Designing a minibinder against a Falsibacillus DUF1033 family protein

The surface that the binder covers on this Falsibacillus DUF1033 family protein combines exposed aromatic rings with acidic loops and a basic patch on a strand. The 87-residue binder meets it with two helices and the loop between them. Every structure and outcome here comes from computation, and none from measurement.

Target sequence: MSTSWKVILTKGENEPWWFFEGWEKDIVTEYSFEEKHDALVFFLEKLKTLHNEYPHHRQKNDSMAAFWNEEEKEFCEACDDDLQTYHGLLLMLDQKPYVPTDEEKAFFRV

Starting binder: GEALRAFLRIQLARIRKFLRRFLREIASGELDPDREEAKELIARKLRRFAKRVIRRAGGGSPELRALVEREAEKIYDQFVRELDEEQ

Predicted starting complex, target first:
């Protein structure tokens, strides 16, 4: 029996949790794990690292986070505007954001 | 001109289609933003839409810019009202 745990890093013009059509193009790195424990440890380490690296963040439903620096923007020539770059972190189980148990939730907050 | 009006009509239809799907996904529970998050996303998309349309029209006269901005404001008001009605 096979389950699919993934930790996904994104970089794009929106936070990762909207999942708009084409969001997969924003994936920078995808890490796959067979065991829940390995995925959780990796996700939580990345969460802490990104939290220390960026001055701003927002979390959604515990397993999804966006990190940004106001100085990191990318010029959009089509818009004639600078767009805020968001670095996303997702913990996924079987292609869906993982929903932590009540006992786990405290570990997901930074 | 007529070509510019047709272009604008097509672009307006596209952003409306996106926003209708967005609200449908909220109503179905596929997306679960709070009200302010949803409003901020709608505003963000419409701002980007307006700038892209003006850019593709060659930078636009003041009249075109005013027109695009008015249409975007109307769409914003329409979709925020619909968001509030869905509760």
């Amino acid at each position: 029996m096979s389950t699919s745990w993934k930790v996904i890093l994104t970089k794009g013009e929106n936070e990762p949790w909207w999942f708009f059509e084409g969001w997969e193009k924003d994936i920078v790195t995808e890490y796959s794990f067979e065991e829940k424990h390995d995925a959780l440890v990796f996700f939580l380490e990345k969460l802490k690292t990104l939290h220390n690296e960026y001055p701003h963040h927002r979390q959604k439903n515990d397993s999804m986070a966006a990190f940004w620096n106001e100085e990191e923007k990318e010029f959009c020539e089509a818009c004639d505007d600078d767009l805020q770059t968001y670095h996303g972190l997702l913990l996924m189980l079987d292609q869906k954001p993982y929903v932590p148990t009540d006992e786990e939730k405290a570990f997901f907050r930074v | 001109g007529e070509a510019l009006r047709a272009f604008l009509r097509i672009q307006l239809a596209r952003i409306r289609k996106f926003l209708r799907r967005f609200l449908r996904e909220i109503a179905s529970g596929e997306l679960d933003p709070d009200r302010e998050e949803a409003k901020e996303l709608i505003a963000r998309k419409l701002r980007r839409f307006a700038k892209r349309v003006i850019r593709r029209a060659g930078g636009g006269s003041p009249e075109l810019r005013a027109l695009v901005e008015r249409e975007a404001e109307k769409i914003y008001d329409q979709f925020v009202r619909e968001l509030d009605e869905e509760q």

Each candidate is made from the incumbent, the best design so far, and compared with it. Substituted residues belong to the binder, and the partners they touch belong to the target.

1. Problem: In the first helix, Phe22 packs on the target's Trp18 and Phe20, while Glu25 has no steady partner. Suppose F22Q+E25R were present. Would the predicted binder be poorer? Solution: No, better, and it becomes the incumbent. Gln22 keeps the Phe20 contact, and Arg25 hydrogen-bonds to the backbone of Trp18 and Phe19. Arginine's reach toward backbone oxygens may help, though neither substitution is tested alone.

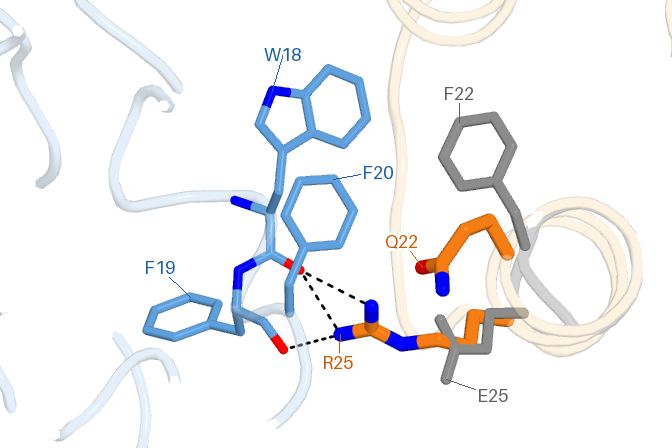
F22Q+E25R beside target Trp18, Phe19 and Phe20, with old side chains gray, new ones orange and target residues blue. Throughout, dashed lines are the polar contacts of just the one model drawn; the text goes by what most predictions agree on, which may be fewer bonds.

2. Problem: In the second helix, Glu37 forms a salt bridge with the target's Lys60, and Arg44 with its Glu15. Is predicted binding diminished by E37Q+R44N? Solution: Yes, diminished, and the incumbent stays. The candidate has no reliable placement on the target. Both amides are neutral, so lost charge pairing is a plausible cause.

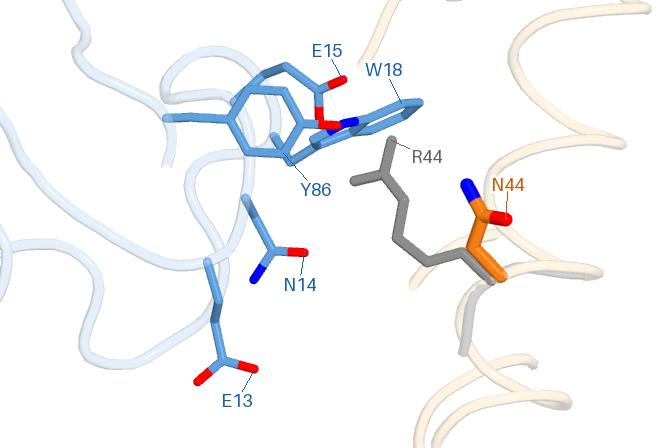
R44N near target Glu13, Asn14 and Glu15, with the candidate laid onto the earlier pose.

3. Problem: Asp32, in the loop, makes a backbone hydrogen bond to the target's Lys60, which Glu37 also holds. Does D32H+E37G strengthen the modelled hold? Solution: No, it gets weaker, and the pair is dropped. The pose is uncertain. Glycine cannot form a salt bridge and tends to loosen helices, but histidine may share the blame.

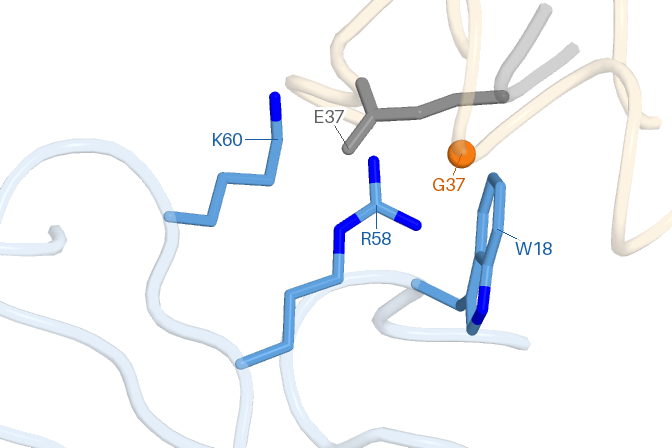
E37G near target Trp18, Arg58 and Lys60.

4. Problem: Gln22 rests on the target's Phe20. With Q22M, would we expect a poorer binder? Solution: Yes, a poorer one, so glutamine stays. Met22 finds no steady partner. Hydrophobicity alone apparently does not seat a side chain here, even beside an aromatic ring.

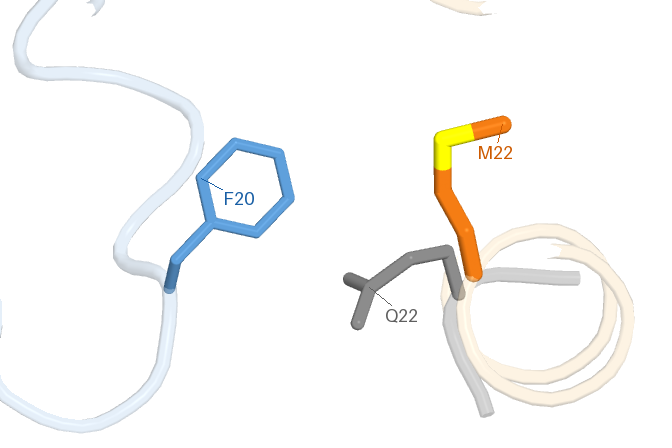
Q22M beside target Phe20.

5. Problem: In the second helix, Lys51 forms a salt bridge with the target's Asp81, and Arg52 packs on its Ala78 and Cys79. Is computed binding diminished by K51W+R52W? Solution: Yes, greatly, and both are discarded. No dependable pose emerges. Two rigid rings may fit this acidic edge poorly compared with flexible, positive side chains.

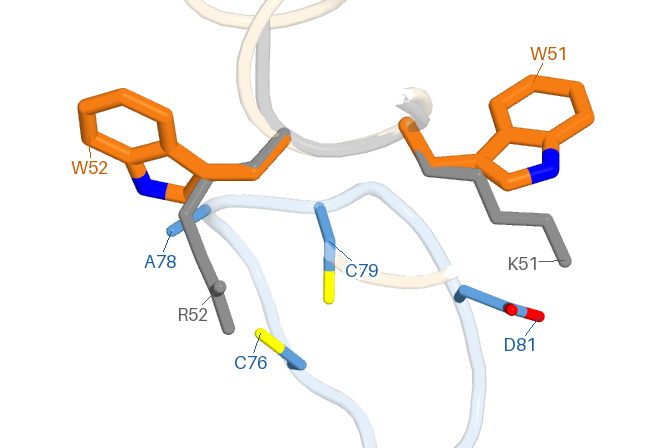
K51W+R52W near target Cys76, Ala78, Cys79 and Asp81, with the candidate laid onto the earlier pose.

6. Problem: Glu37 both packs against the target's Lys60 and pairs with its charge. Does E37A strengthen predicted binding? Solution: No, binding gets far weaker, and glutamate stays. The binder can no longer be placed with confidence. Alanine suits helices, so this single substitution points to the missing acidic side chain as the cause.

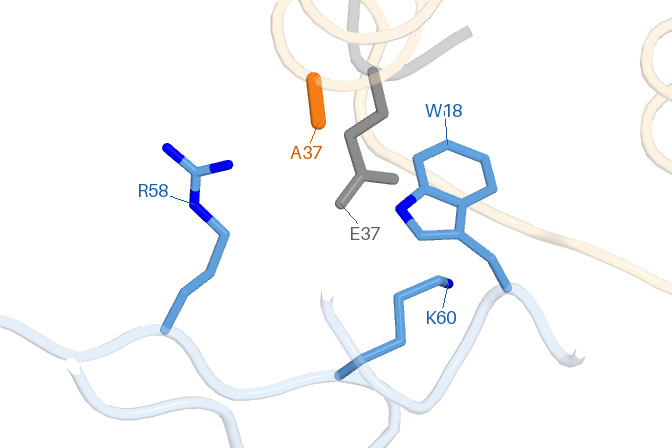
E37A near target Trp18, Arg58 and Lys60.

7. Problem: Leu41, in the second helix, packs on the target's Trp18 and Phe20. Suppose L41M were present. Would the modelled binder be poorer? Solution: No, better, and we have a new incumbent. Met41 touches the same rings, while binder Gln22 moves from Phe20 to Trp18 and binder Arg25 gains a hydrogen bond to the Trp17 backbone in place of Trp18's. Unbranched methionine may let its neighbours settle more comfortably.

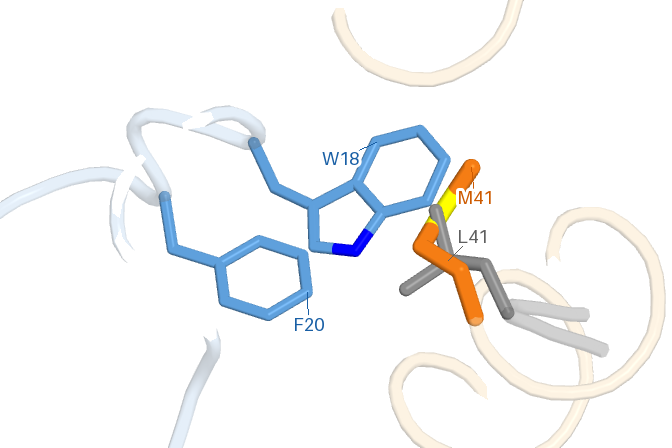
L41M beside target Trp18 and Phe20.

8. Problem: Asp32 now only grazes the target's Lys60 and Asn61, while Arg44 hydrogen-bonds to its Asn14 and pairs with its Glu15. Is predicted binding diminished by D32Q+R44W? Solution: Yes, severely, and the incumbent stands. The placement is unreliable. Tryptophan cannot replace the salt bridge, a likely cost, although Gln32 may contribute.

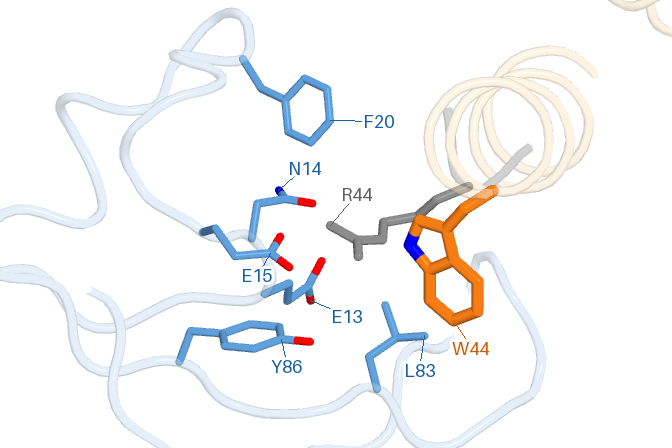
R44W near target Glu13, Asn14 and Glu15, with the candidate laid onto the earlier pose.

9. Problem: Asp34, in the loop, brushes the target's Lys60, and Lys51 packs on its Cys79 and hydrogen-bonds to that residue's backbone. Does D34K+K51L strengthen the computed hold? Solution: No, it gets much weaker, and neither is kept. No convincing pose appears. Lys34 could repel Lys60, and leucine's side chain donates no hydrogen bond; either might matter.

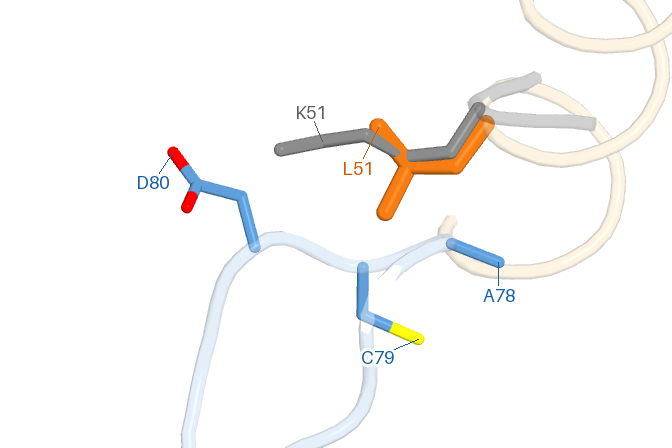
K51L near target Ala78, Cys79 and Asp80, with the candidate laid onto the earlier pose.

10. Problem: In the second helix, Lys45 packs on the target's Phe20, and Arg55 on its Glu77. Would K45Q+R55N be expected to make a poorer binder? Solution: No, a better one, and both carry forward. Gln45 keeps Phe20 and hydrogen-bonds to Asn14. Asn55 packs on Ala78 and hydrogen-bonds to the backbone of Glu77 and Ala78. Amides seem to suit these polar groups, though the credit cannot be divided.

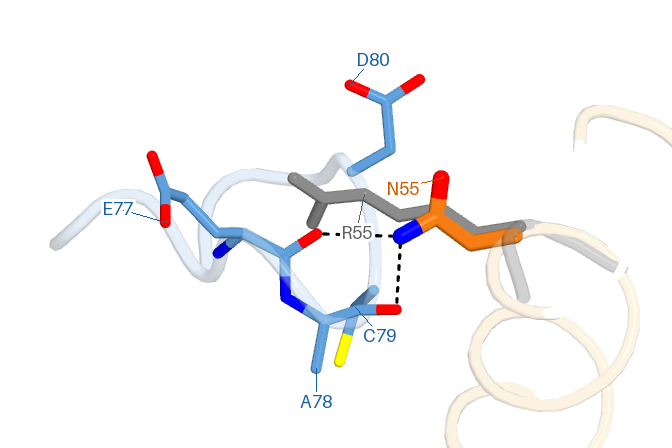
R55N near target Glu77, Ala78, Cys79 and Asp80, with the old binder laid onto the new pose.

11. Problem: Arg20, in the first helix, has no steady partner. Glu37 now packs on the target's Arg58 and forms salt bridges with Arg58 and Lys60. Is modelled binding diminished by R20E+E37D? Solution: Yes, sharply, and the pair is rejected. Glu20 makes no lasting contact. Asp37 keeps both bridges but loses the packing, and binder Gln22 leaves Trp18. The shorter acid may pull the binder out of register.

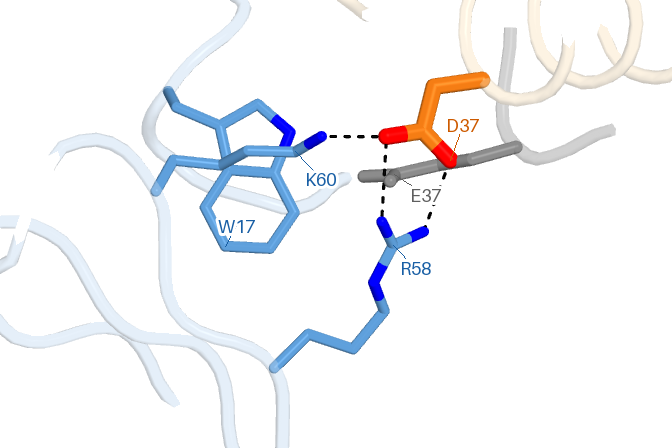
E37D near target Trp17, Arg58 and Lys60.

12. Problem: Arg14, in the first helix, has no consistent partner, while Glu37 holds the target's Arg58 and Lys60. Does R14A+E37D strengthen predicted binding? Solution: No, binding gets far weaker, and the incumbent remains. The binder takes a different pose, with Ala14 on Cys79 and Asp37 lacking steady contact. Either substitution could be behind the move.

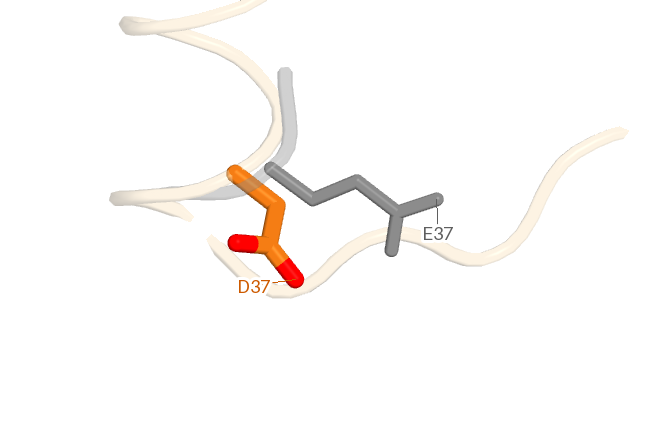
E37D with the old binder laid onto the new pose and no target residue close enough to draw.

13. Problem: Glu85, in the third helix, makes no steady contact with the target. Suppose E85A were present. Would the computed binder be poorer? Solution: No, about as good as before, so the incumbent is retained. Ala85 finds no partner either, which probably explains the indifference.

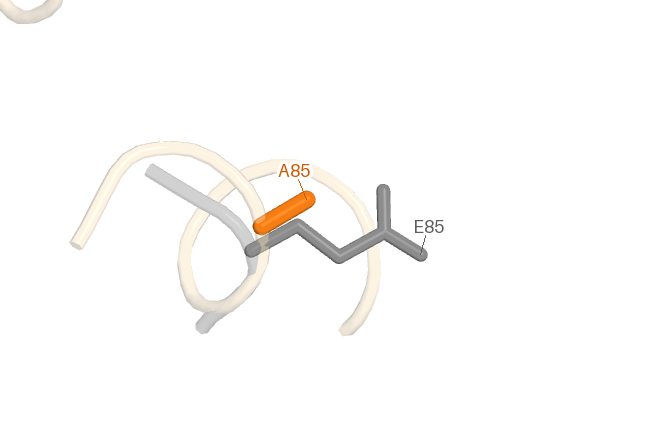
E85A, with no target residue close enough to draw.

14. Problem: Ala3, in the first helix, has no steady partner. Arg48, in the second, packs on the target's Glu13 and Leu83 and hydrogen-bonds to Asn14 and the Glu13 backbone. Is predicted binding diminished by A3E+R48L? Solution: No, it is enhanced, and this candidate takes over. Leu48 keeps only Leu83, and Glu3 has no lasting contact. Elsewhere, binder Asp32 regains its backbone bond to Lys60. Leucine against leucine is a natural match, but the contacts do not settle which substitution helps.

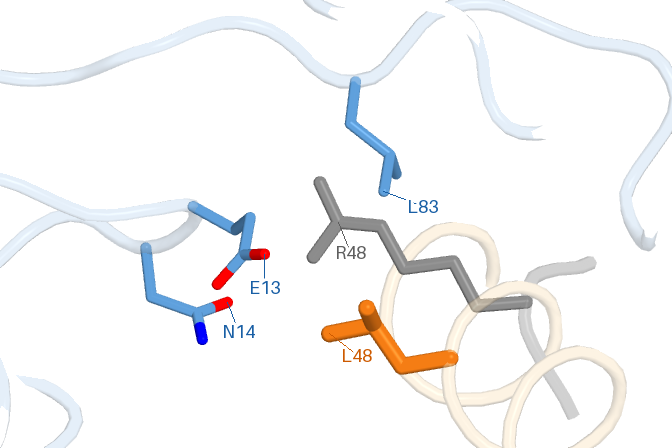
R48L near target Glu13, Asn14 and Leu83.

15. Problem: Asp34 has no steady partner, and Glu37 still holds the target's Arg58 and Lys60. Does D34E+E37D strengthen the modelled hold? Solution: No, it gets far weaker, and both are dropped. The pose shifts, Glu34 merely skims Lys60, and Asp37 keeps the bridges without packing on Arg58. Lengthening one acid apparently cannot compensate for shortening the other.

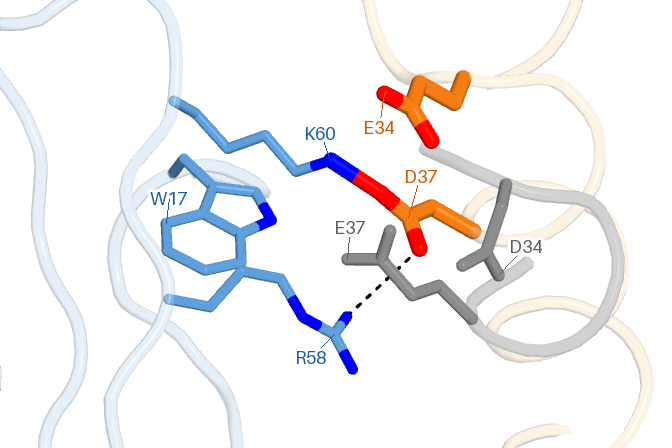
D34E+E37D near target Trp17, Arg58 and Lys60.

16. Problem: Glu37 lies against the target's Arg58 and pairs with both it and Lys60. With E37D alone, would we expect a poorer binder? Solution: Yes, a far poorer one, so glutamate stays. Both bridges survive, but the Arg58 packing goes. Binder Arg14 and Phe18 lose the target's Glu21, and binder Gln22 loses its hydrogen bond to Trp18. One methylene group seems to set the spacing for distant contacts.

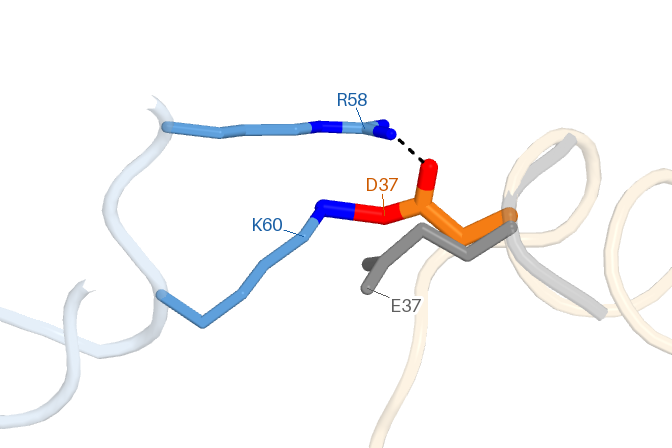
E37D near target Arg58 and Lys60, with the old binder laid onto the new pose.

The best design is candidate 14, carrying A3E+F22Q+E25R+L41M+K45Q+R48L+R55N. It is predicted to bind far better than the starting binder, with a confidently modelled interface.

Final binder: GEELRAFLRIQLARIRKFLRRQLRRIASGELDPDREEAKEMIARQLRLFAKRVINRAGGGSPELRALVEREAEKIYDQFVRELDEEQ

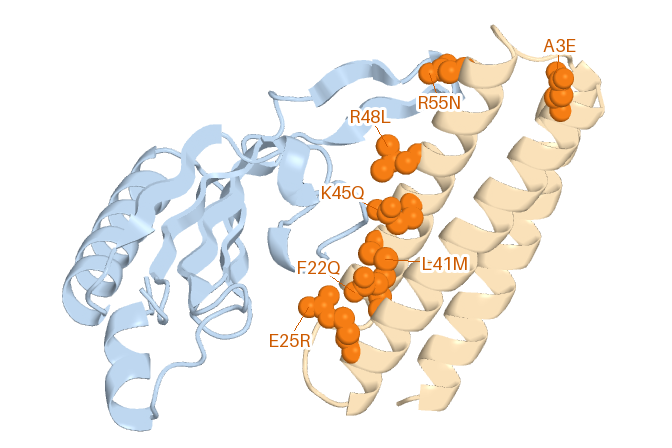
The final complex, with the target pale blue, the binder pale orange and side chains that differ from the start as orange spheres.

What does this target want from a binder? Most clearly, the predictions favor glutamate at binder position 37, with both the charge and the length to engage the target's Arg58 and Lys60. Against the target's Trp18 and Phe20, they favor methionine over leucine at 41 and glutamine over methionine at 22.

Other preferences rest on paired substitutions and are less certain. The predictions favor Arg25 reaching the target's backbone around Trp18, Arg44 pairing with its Glu15, Gln45 bonding to its Asn14, and Leu48 resting on its Leu83. Near the target's Ala78 and Cys79, they favor Lys51 and Asn55. They argue against bulky or hydrophobic replacements at binder positions 44, 51 and 52, and above all against shortening or neutralizing Glu37.